The target is the tubulin-specific chaperone B-like protein of Stylophora pistillata, possibly just one domain of it.

Target sequence: MKEGFEPESINDIEVGVRILFKEPWFTGRFLGTVKYVGPIPNRIGYGLGVELDPNQELPTWYLVNSGTFGGKRYFTCTPGRGFFVSFENVIECYR

Starting minibinder: MTLRELVDAFLAAAPERVSPALAAKLSKLREPVSDEARDSDGRPIAIYRVGLDFDDADRRELARKLPDFSFHIKLADDGVYLQVRAA

Computed backbone of the complex, before any changes:
Amino acid sequence: MKEGFEPESINDIEVGVRILFKEPWFTGRFLGTVKYVGPIPNRIGYGLGVELDPNQELPTWYLVNSGTFGGKRYFTCTPGRGFFVSFENVIECYR
Amino acid sequence: MTLRELVDAFLAAAPERVSPALAAKLSKLREPVSDEARDSDGRPIAIYRVGLDFDDADRRELARKLPDFSFHIKLADDGVYLQVRAA
Repeated sequence: MKEGFEPESINDIEVGVRILFKEPWFTGRFLGTVKYVGPIPNRIGYGLGVELDPNQELPTWYLVNSGTFGGKRYFTCTPGRGFFVSFENVIECYR
Repeated sequence: MTLRELVDAFLAAAPERVSPALAAKLSKLREPVSDEARDSDGRPIAIYRVGLDFDDADRRELARKLPDFSFHIKLADDGVYLQVRAA
């Protein structure tokens, strides 16, 4: 049985936590590991930098990153597996 | 709706409806970066690279002024991307 929990706020999530999250306009669910907790650039709010699990197929047009934005490194991950996730898109966390 | 129809509709509507400042940020948009972007239902998504100063206030103005469309911002290593779909 998985030991998951639904976070009540960003404060319930720390680096190293595993998360299940969604994206707008898509019915798919994605798994990843939190590498950063804090402000997301461009006044979007507080959220997560996440490294997606391997073996999740991504369309060729899917926008991902390597943990950087605007010349600044927010976290380190396998290149092309990084993702900024707003808290509202987090479905479940796992220790 | 096809991707071409979405692009033509969005680029025709936006300059007429948004503030001059936002119109200037959108003035260089031409072709989306991909012709293959689709949502889970197969509806086309137009994705544009925009300036590093494009932010959530700009997205909110677009949503308010262009209710026939839906907008999302994605942050990638090389910049900010505006995603557009029919509402």

Every structure and binding outcome here is computed, not measured.

## Variant 1: S40->W + D77->E

This pair of loop swaps is predicted to bind worse than the starting design. S40 hydrogen-bonds to both the side chain and backbone of target T27, and tryptophan loses both bonds. The longer E77 gains a backbone bond to target V64 but gives up the one to the S66 side chain. Either swap could be responsible.

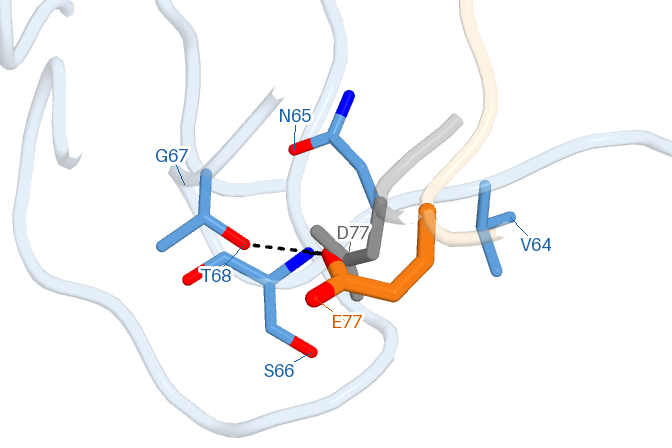
D77->E beside target V64 to T68, with the old side chain gray, the new one orange and the target blue. These views use one predicted model apiece and draw its polar contacts as dashes; the discussion ignores those that don't recur across predictions.

## Variant 2: S40->Y + I47->W

The prediction is looser binding, so the start remains the working design. Y40 still touches target T27 but loses the hydrogen bonds to it and to W25. On the first strand, W47 leaves target W61 for W25 and L63. An aromatic probably fits serine's small polar site poorly, though neither test changes position 40 alone.

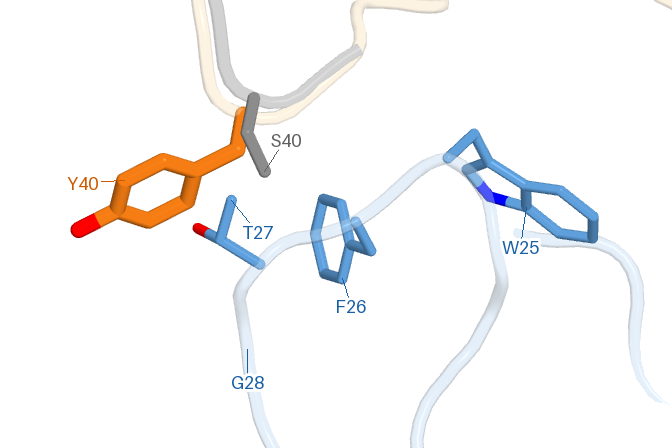
S40->Y beside target W25 to G28.

## Variant 3: F71->M

This variant is expected to bind as strongly as the working design. Both hydrophobic side chains only graze target W25 from the second strand, so little changes at the interface. F71 stays.

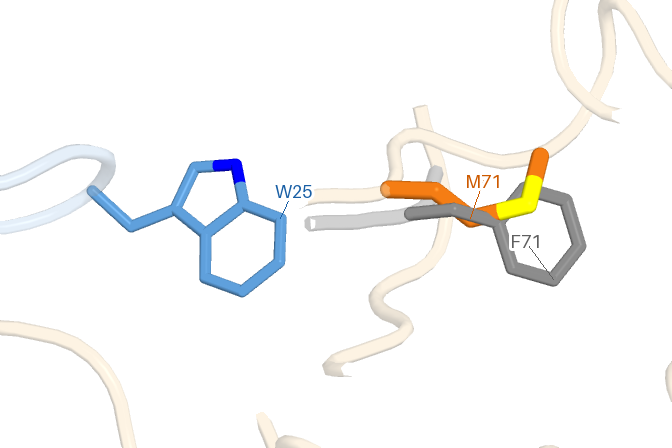
F71->M near target W25.

## Variant 4: A76->Q

Predicted binding improves with this second-strand swap. Alanine only brushes the target loop around V64, whereas glutamine rests against L63 and V64 and hydrogen-bonds to the V64 backbone. Its reach and polar tip plausibly suit a loop with backbone groups available. Q76 joins the working design.

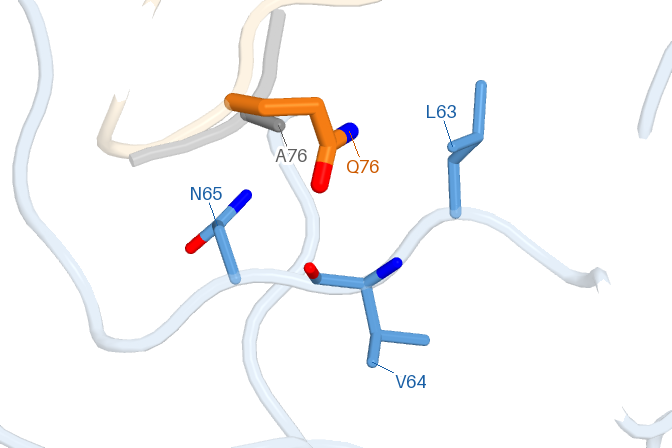
A76->Q beside target L63, V64 and N65.

## Variant 5: L52->D + Q76->A

The pair makes a worse predicted binder and is dropped. Restoring alanine undoes the contacts just gained. In its loop, D52 keeps the backbone bond to target N42 but loses leucine's contact with F69, an unattractive neighbor for a carboxylate. The reversion alone might explain the result.

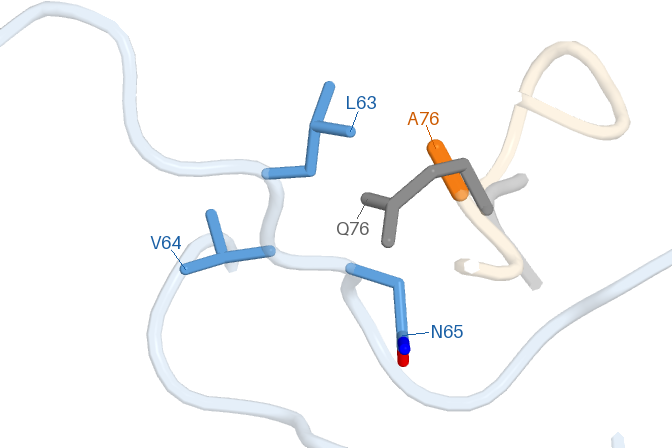
Q76->A beside target L63, V64 and N65.

## Variant 6: R60->I

The model favors tighter binding here. Arginine, in the third helix, has no lasting target contact, and isoleucine only skims target I44. However, binder D56 gains a salt bridge to target R43 and a hydrogen bond to the I44 backbone. Removing a nearby positive charge may free D56 to engage R43. I60 is carried forward.

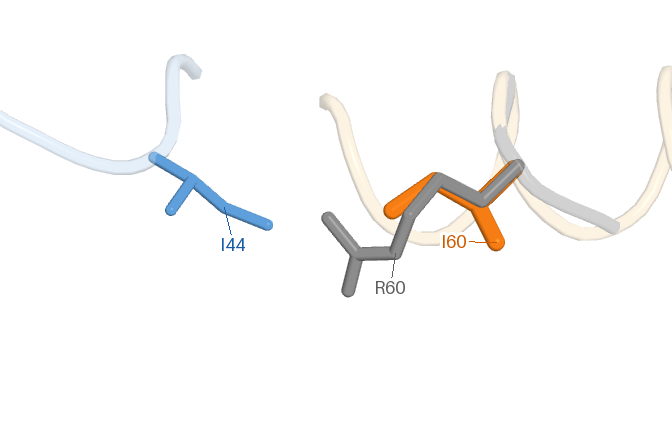
R60->I near target I44.

## Variant 7: L11->K

Expected binding matches the working design. Neither residue makes lasting contact with the target from this first-helix position. Binder L75 picks up target R43, to no evident benefit, and L11 stays.

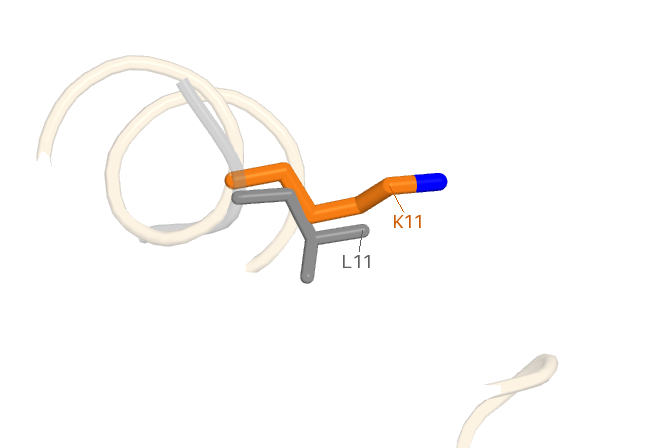
L11->K, with no target residue close enough to draw.

## Variant 8: D53->N + F71->L

Computed binding remains comparable. Loop position 53 only grazes target N42, charged or neutral, and position 71 stays at the fringe of target W25. Small contact shifts elsewhere apparently balance out, and neither swap is kept.

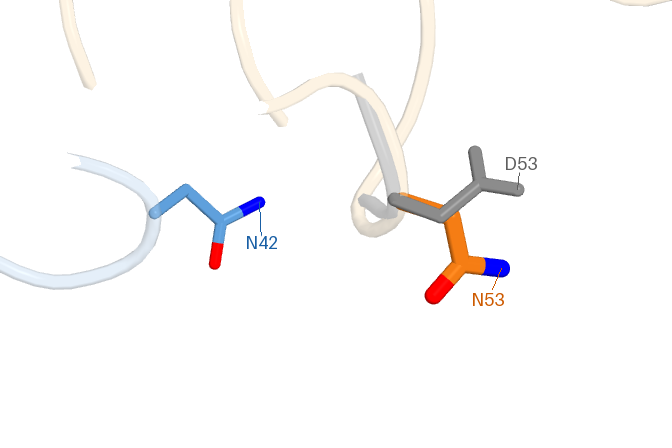
D53->N near target N42.

## Variant 9: K74->S

This is predicted to be as good a binder as the working design. Serine loses the second-strand lysine's salt bridge to target E23 and most of its contact with L63. The bridge may be worth little, as solvent-exposed ones often are, or a new backbone bond from binder D77 to target G70 may compensate. K74 stays.

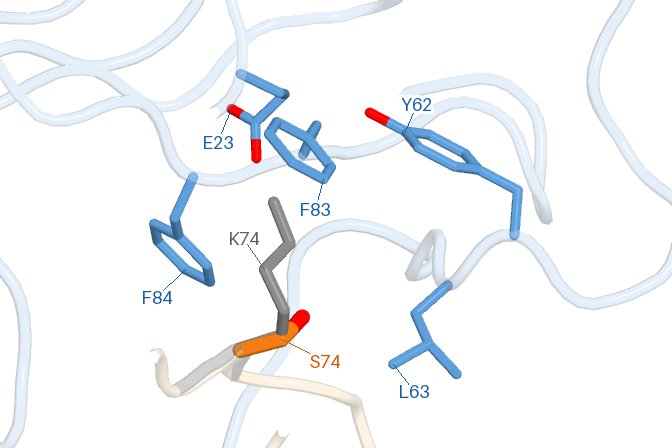
K74->S near target E23, L63 and F83.

## Variant 10: L52->Y

The prediction is on par with the working design. Like leucine, tyrosine lies against target F69 and G70 and keeps the backbone bond to N42. Either large side chain seems able to cover this patch, and L52 stays.

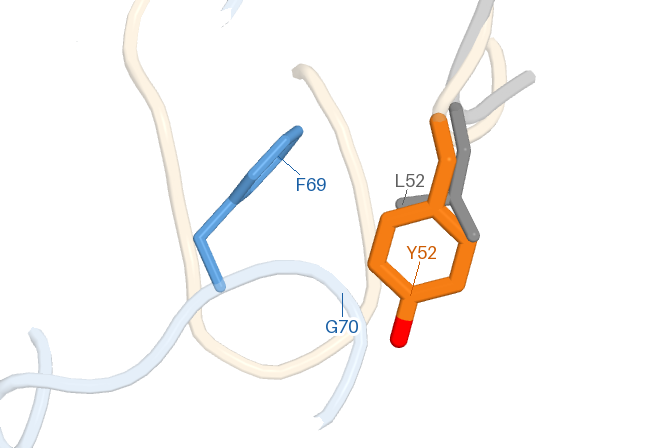
L52->Y beside target F69 and G70.

## Variant 11: D55->L + L75->M

This variant is expected to bind less strongly and is discarded. On the second strand, M75 keeps target F69 and F84 but trades P41 for R43. Loop residue 55 still touches target N42, while binder D56 loses its hold on target I44. Methionine's flexibility or the lost negative charge near R43 could be the cause.

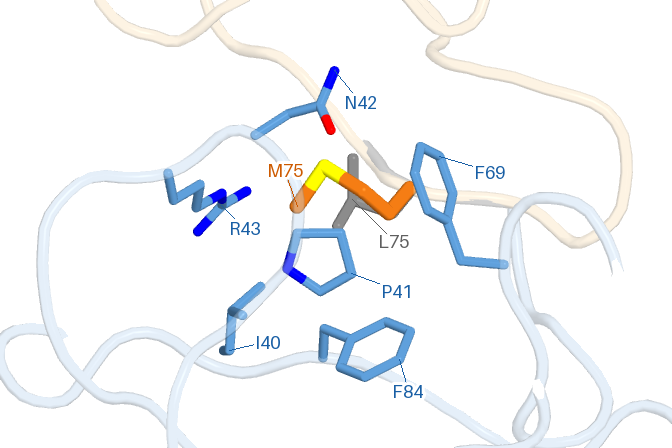
L75->M among target P41, R43, F69 and F84.

## Variant 12: D53->L + L75->I

Modelled binding improves, and both swaps enter the working design. I75 touches target P41, R43, F69 and F84 together, keeping the backbone bond to N65, while L53 only grazes N42. Isoleucine's branched shape suits strands and may fit this largely hydrophobic patch better, but the two swaps are not tested separately.

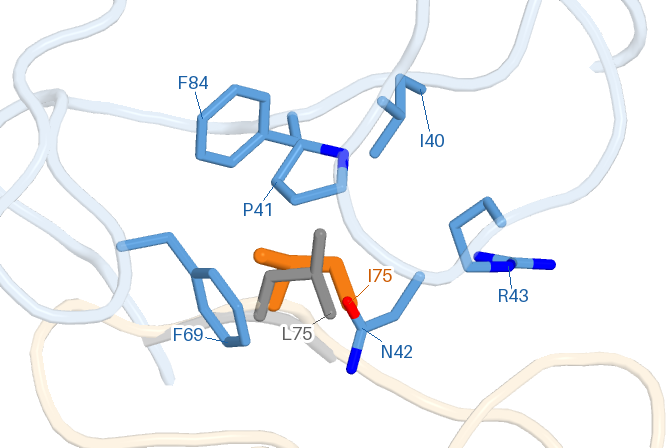
L75->I among target P41, R43, F69 and F84.

## Variant 13: K74->E + Q83->R

Predicted binding is about the same, and neither swap is kept. E74 replaces the salt bridge with a like charge near target E23, while R83, on the third strand, lies against target W25 as glutamine does. Tolerating a charge reversal again suggests the bridge is dispensable, although arginine against the aromatic ring could mask a cost.

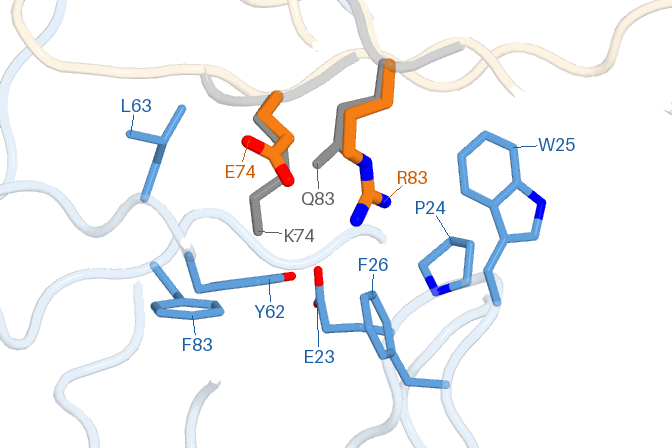
K74->E + Q83->R near target E23, W25 and L63.

## Variant 14: G79->F

The prediction is far looser binding, so G79 stays. Both residues barely reach target F69 from the third strand. Binder S70 loses its bond to target W25, and binder V80 its contact with target N42, but that hardly explains so large a drop. Glycine may allow a backbone shape or tight fit that phenylalanine cannot.

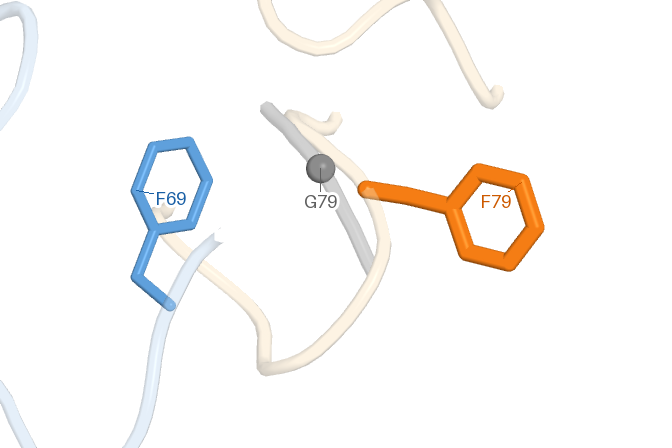
G79->F near target F69.

## Variant 15: L53->H

This variant is expected to bind as strongly as the working design, which keeps L53. Histidine, like leucine, only skims target N42. The indifference of this position points to I75 as the likelier source of the gain in variant 12.

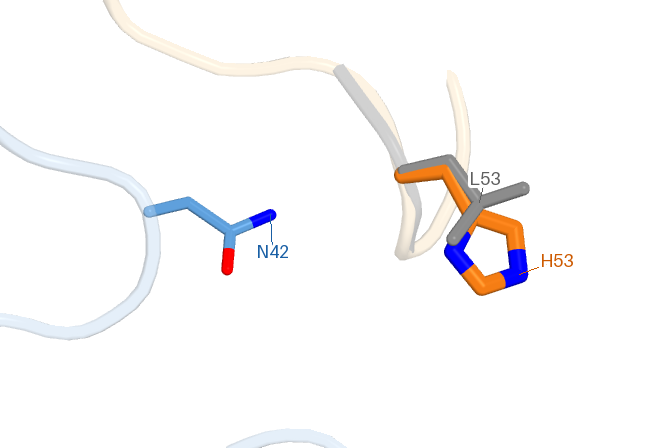
L53->H near target N42.

## Variant 16: D77->L

Computed binding deteriorates sharply, and the swap is rejected. Aspartate hydrogen-bonds to the side chains and backbones of target S66 and T68, and its own backbone bonds to G70. Leucine loses all of this, shifting toward target L63 and V64. With no polar tip, it presumably cannot satisfy this hydroxyl-bearing loop.

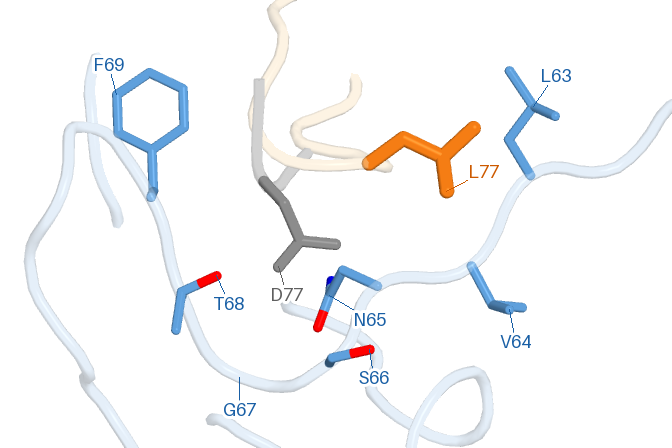
D77->L beside target L63 to F69.

## Variant 17: F54->M + I73->E

This pair is a far worse predicted binder and is not kept. Loop residue 54 loses its backbone bond to target N42, and binder L52, D55 and D56 lose their contacts with N42 too. On the second strand, E73 swaps isoleucine's contact with target R43 for a backbone bond, without forming a salt bridge. Either original hydrophobic side chain may brace the loop that holds N42.

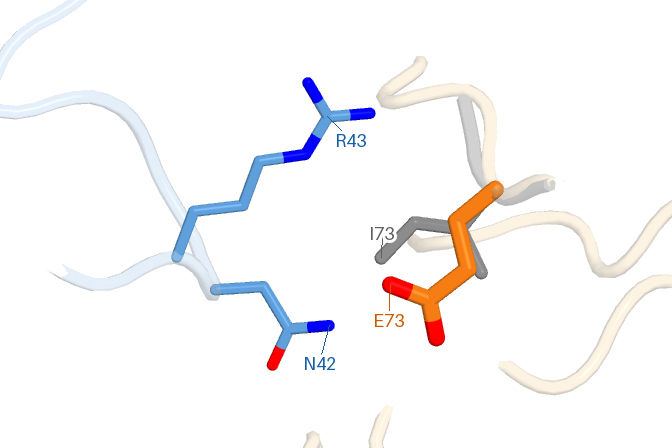
I73->E beside target N42 and R43.

## What this target wants

The best design carries D53->L + R60->I + L75->I + A76->Q. It is predicted to bind far better than the start, with a confidently modelled interface.

Final sequence: MTLRELVDAFLAAAPERVSPALAAKLSKLREPVSDEARDSDGRPIAIYRVGLLFDDADRIELARKLPDFSFHIKIQDDGVYLQVRAA

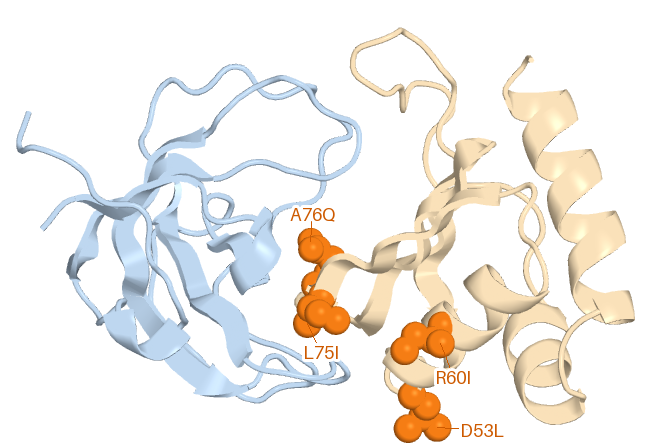
The final complex, with the target pale blue, the binder pale orange and side chains that differ from the start as orange spheres.

The predictions favor a binder that grips the target's loops with well-fitted hydrophobic side chains and hydrogen bonds. The clearest preferences are glutamine at 76 to reach the target V64 backbone, aspartate at 77 for target S66 and T68, and glycine at 79. Isoleucine appears to suit 75, against target P41, F69 and F84, with leucine or tyrosine at 52 covering F69.

The models also favor preserving the backbone bonds from binder 52, 54 and 56 to target N42, and the salt bridge from D56 to target R43, apparently helped by isoleucine at 60. Binder S70, H72, Q83 and R85 surround target W25, and S40 bonds to target T27. Binder positions 11, 53, 71 and 74 tolerate the swaps tried.

The predictions argue most strongly against leucine at 77, phenylalanine at 79, and replacing F54 and I73 together. Aromatics at 40, aspartate at 52, leucine at 55, methionine at 75 and glutamate at 77 also look risky, though each appears only alongside another swap.